The surface this nanobody covers on the bacterial protein Bsl4628 is mostly helical. Two helical stretches and their adjoining loops present a mix of nonpolar side chains, glutamates and arginines. All structures and binding outcomes described here are computed, and none is measured.

Target sequence: MHDVREKQREARRKIIRQWAKLPKDKRQSMEGISEFARTAAQQNEKAFVRSRRDPHEKIMGWLLPRAHL

Starting nanobody (VHH): QVQLQESGGGLVQAGGSLRLSCAASERADNILIYGWYRQAPGKEREFVATISGGGNTHYADSVKGRFTISRDNAKNTVYLQMNSLKPEDTAVYYCAALVKRGGIARDYWGQGTQVTVSS

Predicted structure:
């Protein structure tokens, strides 16, 4: 249980960091964020194995507040 | 081309309430996410709230507990109920939507509606 939560926190930090390093034009639209979130959800499936929410929706919830749209 | 039209803005005293509406020219089934953003004079546009097709909501910390986003799919409309308004909530509020048709998703934005909260 704790190991799964640590992996989820690590994945969240990684995903946000990877997103923040993208060129600005890739971070300025909901479309672009959605494309990134889909890929990130696929690449991090194990981090979301216990999630009741759709991983793509969860990642969108992390990124949209940080975006300068 | 999707059009979003905000309404319900205005002048209100601190502590008061307003409800913003945003009517979309697109079917609710095609709208993946509605969002509300706001921009105060001299500041960058900032996130306020989103609601997904599945009904999941997210809020900026500054509005959590005071603002509620909701949607009425029969009317193709998203709402922002704003309670306990503060002068720092003064801004132009923009409606946004992520719309998917035929596997292609695109952002659309409204023109904005002014909310002014007097002390």
């Amino acid at each position: 249980m704790h190991d799964v939560r640590e992996k989820q926190r690590e994945a969240r930090r990684k995903i946000i960091r990877q997103w923040a390093k993208l060129p600005k034009d890739k971070r300025q639209s909901m479309e672009g964020i959605s494309e990134f979130a889909r890929t990130a959800a696929q690449q991090n499936e194990k981090a979301f194995v216990r999630s009741r929410r759709d991983p793509h929706e969860k990642i969108m919830g992390w990124l949209l507040p940080r975006a300068h749209l | 081309q999707v059009q979003l039209q905000e309404s319900g803005g205005g002048l209100v005293q601190a502590g008061g309430s307003l409800r913003l509406s945003c009517a979309a020219s697109e079917r609710a089934d095609n709208i993946l996410i509605y969002g509300w953003y706001r921009q105060a004079p001299g500041k960058e546009r900032e996130f306020v709230a989103t609601i997904s097709g599945g009904g999941n909501t997210h809020y900026a910390d500054s509005v959590k507990g005071r603002f509620t986003i909701s949607r009425d799919n029969a009317k193709n409309t998203v709402y922002l109920q704003m309670n306990s308004l503060k002068p720092e909530d003064t801004a132009v509020y923009y409606c946004a939507a992520l719309v998917k048709r035929g596997g292609i998703a695109r952002d659309y934005w409204g023109q904005g509606t002014q909310v002014t909260v007097s002390s």

Residues are numbered sequentially along each chain, not by an antibody scheme. Every mutation is in the binder and is judged against the current lead, initially the starting design.

## Round 1: position 33

In CDR1, p.Ile33Leu is predicted to be harmful. Ile33 rests against target Met60 and Leu64, whereas the leucine variant cannot be placed reliably on the target. The two side chains differ only in branching, so shape may matter in this setting, but there are no new contacts to explain the loss. Ile33 stays.

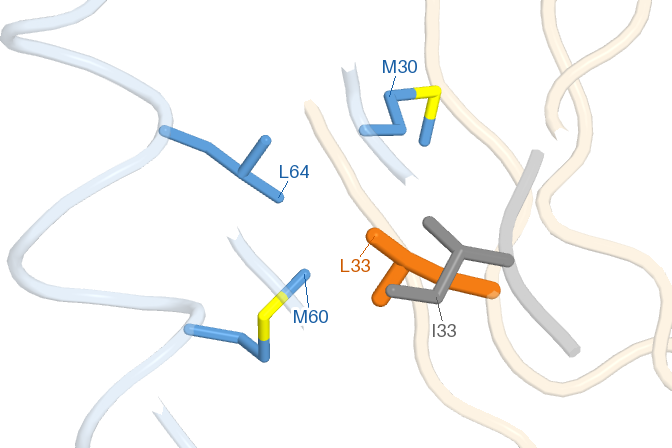
The p.Ile33Leu site with target Met30, Met60 and Leu64, showing the old side chain in gray, the new one in orange and target residues in blue. Throughout, dashed lines are the polar contacts of just the one model drawn; some don't hold up in repeat predictions, and the text doesn't count them.

## Round 2: positions 50 and 58

The CDR2 pair p.Thr50Asp and p.His58Tyr is predicted to be very harmful and is dropped. In the current lead, Thr50 grazes target Leu64 and His58 lies against target Gly61; the variant has no dependable binding geometry. A carboxylate beside a leucine could be costly to strip of water, though this round cannot separate the two mutations.

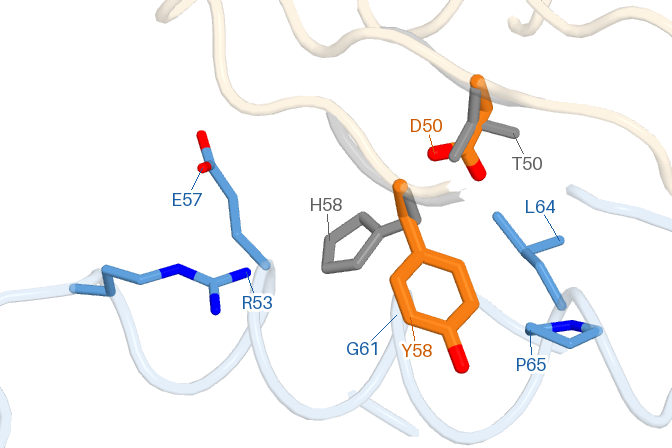
The p.Thr50Asp and p.His58Tyr variant laid onto the earlier design's pose, with target Arg53, Glu57, Gly61, Leu64 and Pro65.

## Round 3: positions 52 and 106

Together, p.Ser52Val and p.Arg106Asn are predicted to be harmless, leaving the current lead in place. In CDR2, Val52 still touches target Glu57 but gives up serine's hydrogen bond to it. In CDR3, Asn106 loses arginine's faint contact with target Glu31. Elsewhere, binder Arg45 and Asn56 gain hydrogen bonds to the target's Leu69 backbone and Arg53, respectively, while binder Ile33 loses its packing against target Met60. These changes may cancel.

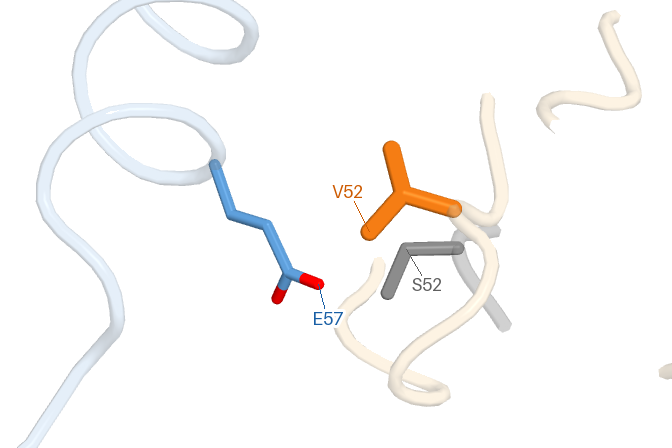
The p.Ser52Val site beside target Glu57.

## Round 4: positions 35 and 107

Combining p.Gly35Ile with p.Asp107Gln is predicted to be harmful, so neither is kept. Gly35 in CDR1 makes no lasting target contact. Asp107 in CDR3 sits against target Ser29 and Met30 and hydrogen-bonds to the backbone of target Met30 and Glu31. The variant's placement is uncertain, and either added bulk at 35 or disruption of those bonds could be responsible.

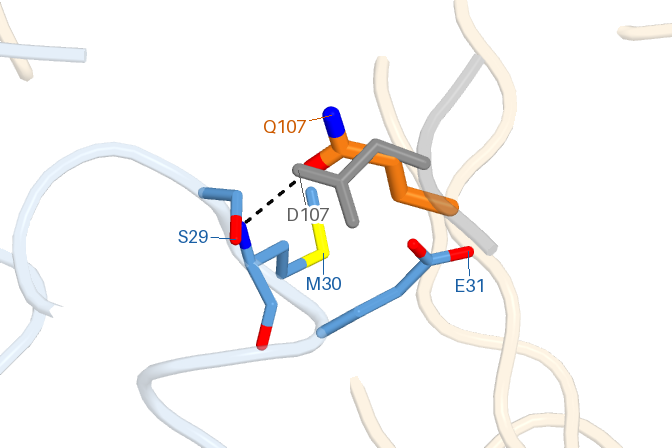
The p.Asp107Gln site with target Ser29, Met30 and Glu31.

## Round 5: position 107

On its own, p.Asp107Pro is predicted to be harmful, and no convincing complex emerges. Target Met30 and Glu31 begin a helix, where exposed backbone NH groups typically welcome a carboxylate. Proline's side chain cannot accept hydrogen bonds, which plausibly explains the loss. Asp107 remains.

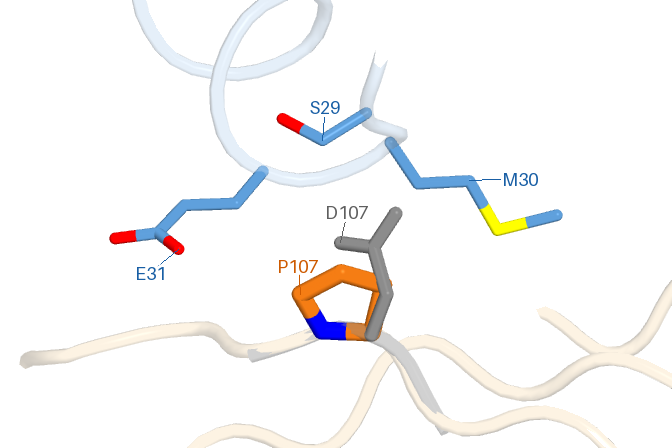
The p.Asp107Pro variant superimposed on the earlier design's pose, with target Ser29, Met30 and Glu31.

## Round 6: position 98

The CDR3 mutation p.Leu98Lys is predicted to be strongly harmful and is set aside. Leu98 nestles against target Met30 and Glu31, while the lysine variant finds no reliable fit. Although a glutamate is nearby, any charge attraction seems unable to replace leucine's nonpolar packing.

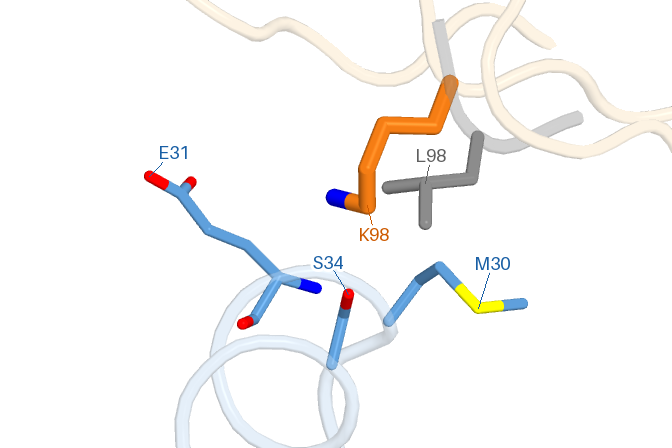
The p.Leu98Lys site with target Met30, Glu31 and Ser34.

## Round 7: position 98

At the same site, p.Leu98Asn is predicted to be very harmful. The bound arrangement is again unresolved. With both a charged and a neutral polar replacement faring badly, the likely requirement is a hydrophobic side chain against target Met30. The current lead keeps Leu98.

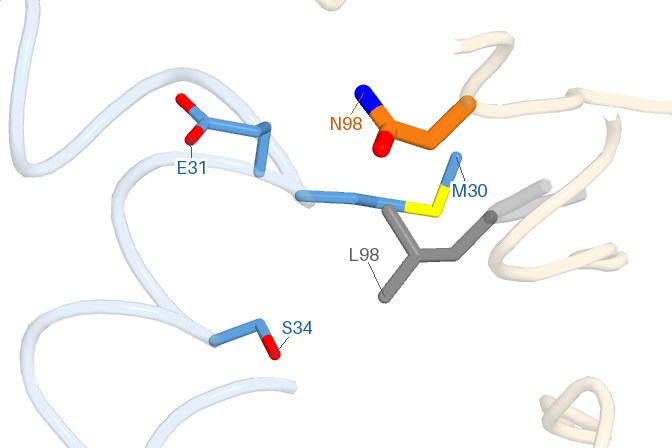
The p.Leu98Asn site with target Met30, Glu31 and Ser34.

## Round 8: positions 58 and 107

Pairing p.His58Tyr with p.Asp107Met is predicted to be severely harmful, and both are discarded. No trustworthy model shows what becomes of the contact between binder position 58 and target Gly61. Methionine lacks the carboxylate that engages the backbone of target Met30 and Glu31, which fits round 5, but the tyrosine's share is unknown.

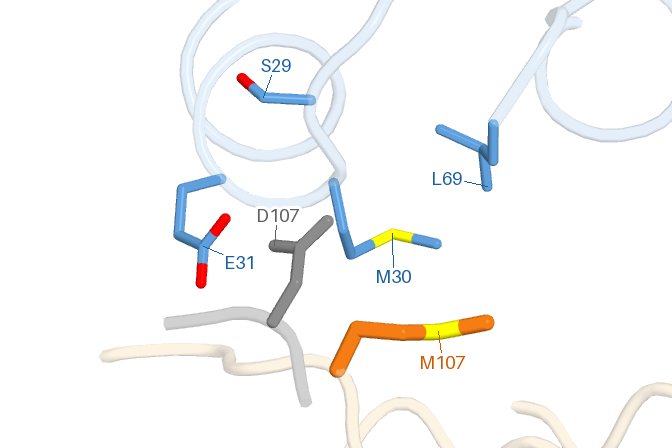
The p.Asp107Met site with target Ser29, Met30, Glu31 and Leu69.

## Round 9: position 54

In CDR2, p.Gly54Ser is predicted to be harmless. Gly54 only brushes target Glu57, and serine adds a hydrogen bond to it, while binder Tyr37 loses contact with target Met30. A new hydrogen bond may be worth little when it merely replaces one to water. The current lead is unchanged.

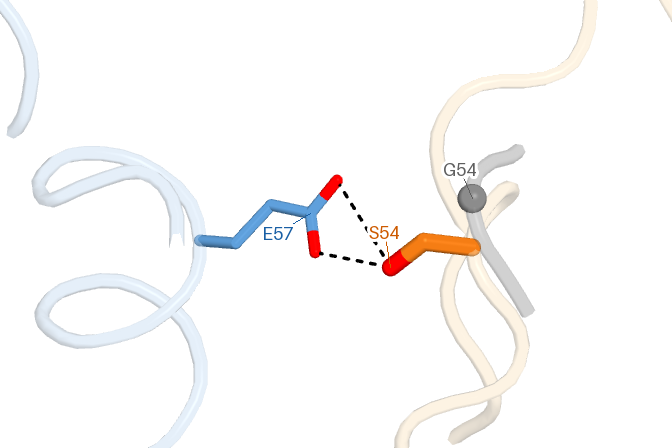
The p.Gly54Ser site next to target Glu57.

## Round 10: positions 52 and 97

The combination of p.Ser52Val and p.Ala97Leu is predicted to be harmful and is not retained. Val52 again touches target Glu57 without a hydrogen bond. In CDR3, Leu97 skims target Met30 just as alanine does, and binder Ile33 gains packing against that methionine. These contacts do not clearly explain the decline. Since valine is tolerated in round 3, crowding by Leu97 is possible, but it is not tested alone.

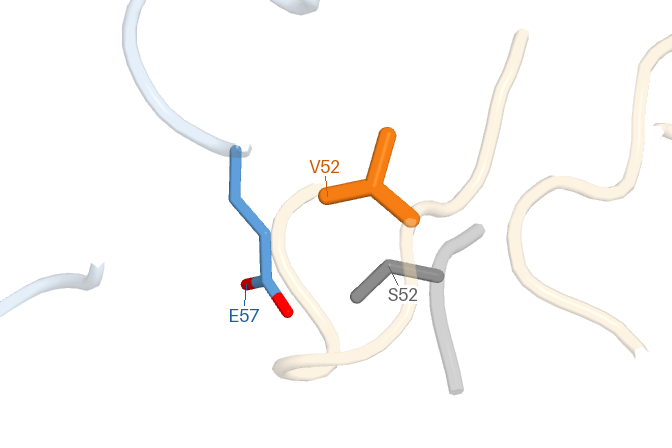
The p.Ser52Val site with target Glu57.

## Round 11: positions 32 and 56

Together, p.Leu32Glu and p.Asn56Tyr are predicted to be helpful, and this variant becomes the current lead. In CDR1, Leu32 has no persistent target contact, whereas Glu32 just reaches target Ser34 and Arg38. In CDR2, Tyr56 trades asparagine's hydrogen bond to target Glu57 for packing against target Arg53 and Glu57.

Binder Arg45 also gains a hydrogen bond to the target's Leu69 backbone, and binder Tyr37 loses its contact with target Met30. The benefit could come from an acid near an arginine, from the broad aromatic contact, or from both.

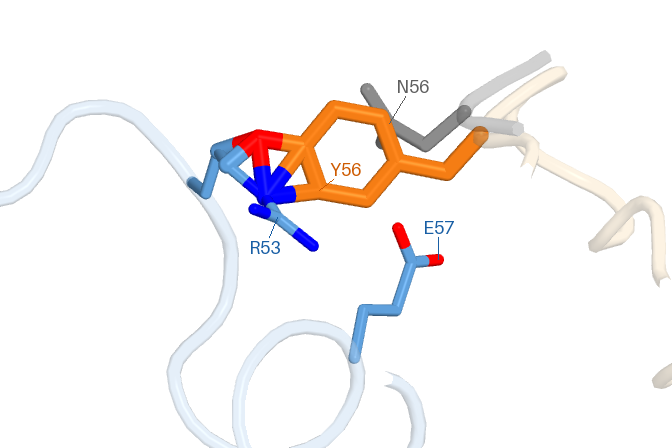
The p.Asn56Tyr site with target Arg53 and Glu57.

## Round 12: position 57

The CDR2 mutation p.Thr57Leu is predicted to be harmless and is not carried forward. Neither side chain engages the target consistently, which probably explains the tolerance. Neighboring binder Tyr56 picks up a contact with target Asp54, to no evident advantage.

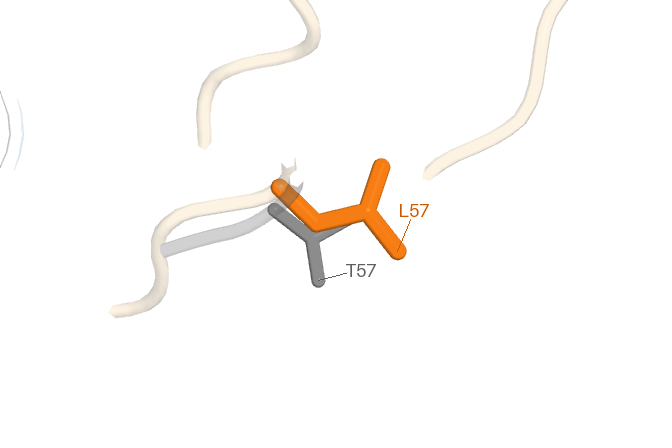
The p.Thr57Leu site, with no target residue near enough to draw.

## Round 13: positions 56 and 105

Applying p.Tyr56Asn with p.Ala105Tyr is predicted to be harmful, so the current lead stands. Asn56 touches and hydrogen-bonds to target Glu57 but lacks tyrosine's contact with target Arg53. In CDR3, where Ala105 hardly reaches target Glu31, Tyr105 lies against target Glu31 and Arg38 and hydrogen-bonds to the latter. Binder Lys100 also ceases to sit close to that like-charged arginine. These apparent gains may be outweighed by losing the ring at 56, or bulk at 105 may carry its own cost.

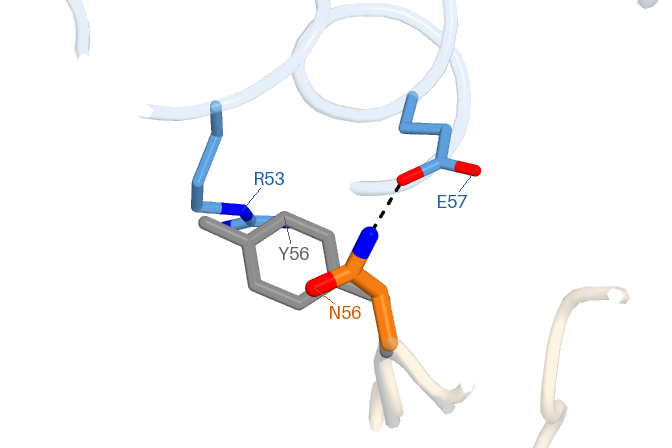
The p.Tyr56Asn site with target Arg53 and Glu57.

## Round 14: position 105

Alone, p.Ala105Gly is predicted to be helpful and joins the current lead. Glycine, like alanine, makes only marginal contact with target Glu31, but binder Ala96 now settles against target Met30. The effect is probably indirect, with glycine's backbone freedom letting CDR3 seat more comfortably.

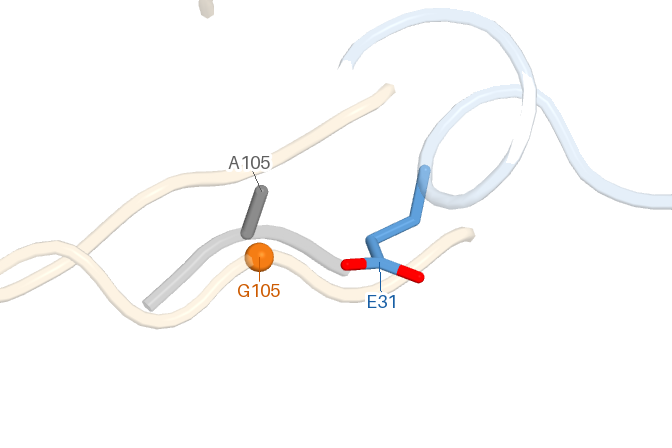
The p.Ala105Gly site near target Glu31.

## Round 15: positions 56 and 107

The pair p.Tyr56Glu and p.Asp107Asn is predicted to be very harmful and is rejected. Glu56 forms a salt bridge with target Arg53 but loses the packing against target Glu57, whose charge it shares. Asn107 touches target Met30 and bonds through its own backbone to target Glu31, but no longer contacts target Ser29 or hydrogen-bonds to the Met30 backbone.

Among other shifts, binder Glu32 gains a hydrogen bond to target His56, and binder Glu44 loses one to target His68. A weaker hold on the start of the target helix is a plausible cause, though neither mutation is isolated.

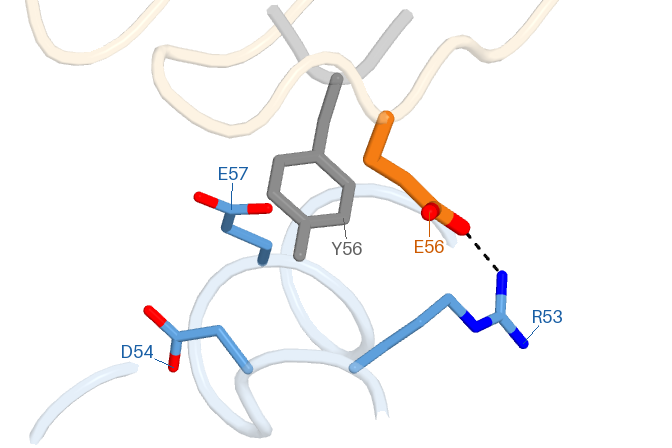
The p.Tyr56Glu site with target Arg53, Asp54 and Glu57.

## Round 16: position 107

By itself, p.Asp107Tyr is predicted to be severely harmful. Aspartate's close fit against target Ser29, Met30 and Glu31 gives way to a complex too uncertain to interpret. A large neutral ring presumably cannot stand in for a compact carboxylate at this helix end. Asp107 is retained.

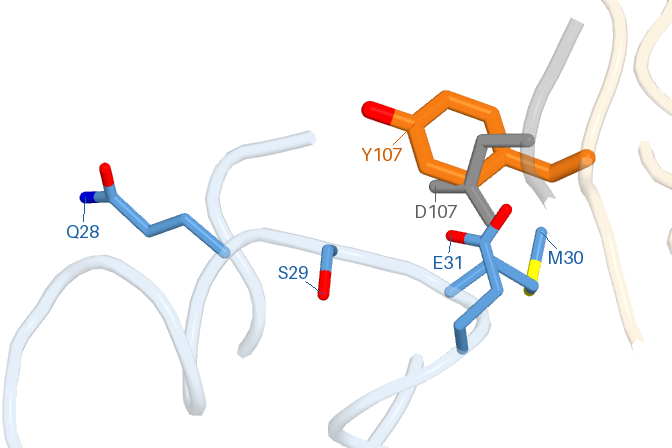
The p.Asp107Tyr site with target Gln28, Ser29, Met30 and Glu31.

## Round 17: positions 58 and 100

Jointly, p.His58Tyr and p.Lys100Arg are predicted to be harmless, and the current lead does not change. Tyr58 preserves the contact with target Gly61 and adds hydrogen bonds to the target's Arg53 and Glu57 backbone. In CDR3, Arg100 keeps a positive charge near target Arg38, while binder Glu44 loses its bond to target His68. Tolerance of Tyr58 here suggests that its partner mutations drive the losses in rounds 2 and 8, although the background differs.

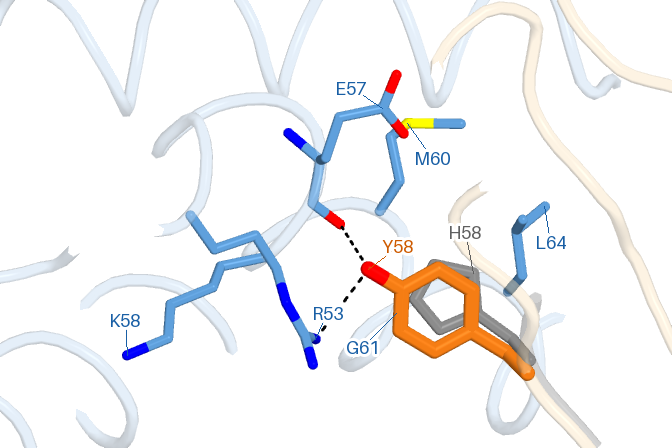
The p.His58Tyr site with target Arg53, Glu57, Lys58, Met60, Gly61 and Leu64.

## Round 18: positions 33 and 100

Combining p.Ile33Leu with p.Lys100Arg is predicted to be helpful, and both enter the current lead. By this stage Ile33 only grazes target Met30 and Met60, whereas Leu33 packs against target Met30 and Leu64. Arg100, like lysine, remains near the like-charged target Arg38. Better nonpolar packing is a reasonable explanation, but leucine alone is predicted to be harmful in round 1. Any benefit from it would therefore seem to depend on Arg100 or on the mutations adopted since.

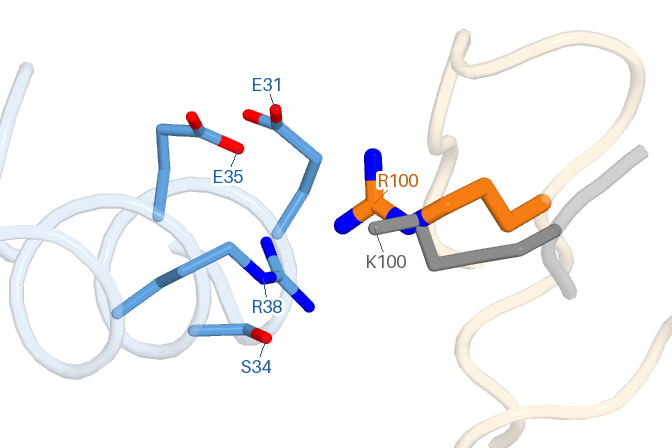
The p.Lys100Arg site with target Glu31, Ser34, Glu35 and Arg38.

## The resulting design

The best design overall carries p.Leu32Glu, p.Ile33Leu, p.Asn56Tyr, p.Lys100Arg and p.Ala105Gly. It is predicted to be far better than the start, and its interface is modelled with confidence.

Final sequence: QVQLQESGGGLVQAGGSLRLSCAASERADNIELYGWYRQAPGKEREFVATISGGGYTHYADSVKGRFTISRDNAKNTVYLQMNSLKPEDTAVYYCAALVRRGGIGRDYWGQGTQVTVSS

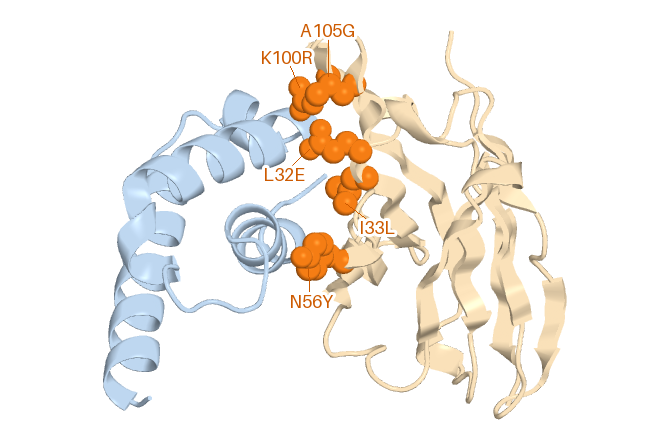
The whole final complex, with the target in pale blue, the binder in pale orange and side chains that differ from the start as orange spheres.

## What the predictions favor

The clearest preferences lie in CDR3. The predictions favor aspartate at binder position 107, hydrogen-bonded to the backbone of target Met30 and Glu31, and hydrophobic Leu98 against the same two residues. Every variant replacing either does worse. Glycine is preferred to alanine at 105, probably for loop shape.

They also favor covering the target's nonpolar surface. Binder Leu33 and Ala96 meet target Met30; binder Leu33, Phe47 and Thr50 meet target Leu64; and framework Tyr37 and Trp109 meet target Leu69. The framework contacts are modelled but untested by mutation.

Around the charged regions, the favored design pairs an acid at 32 with an aromatic at 56, a benefit seen only jointly. In the final model, binder Glu32 forms a salt bridge with target Arg38 and a hydrogen bond with target Ser34, while binder Tyr56 spans target Arg53, Asp54 and Glu57. Binder positions 54 and 57 tolerate the substitutions tried, and Arg100 leaves a like-charge pairing with target Arg38 unresolved.

The predictions argue against polar side chains at 98, against removing the carboxylate at 107 and, less certainly, against an acid at 50 or extra bulk at 97. They also give little reason to add hydrogen bonds for their own sake, especially at the expense of existing packing.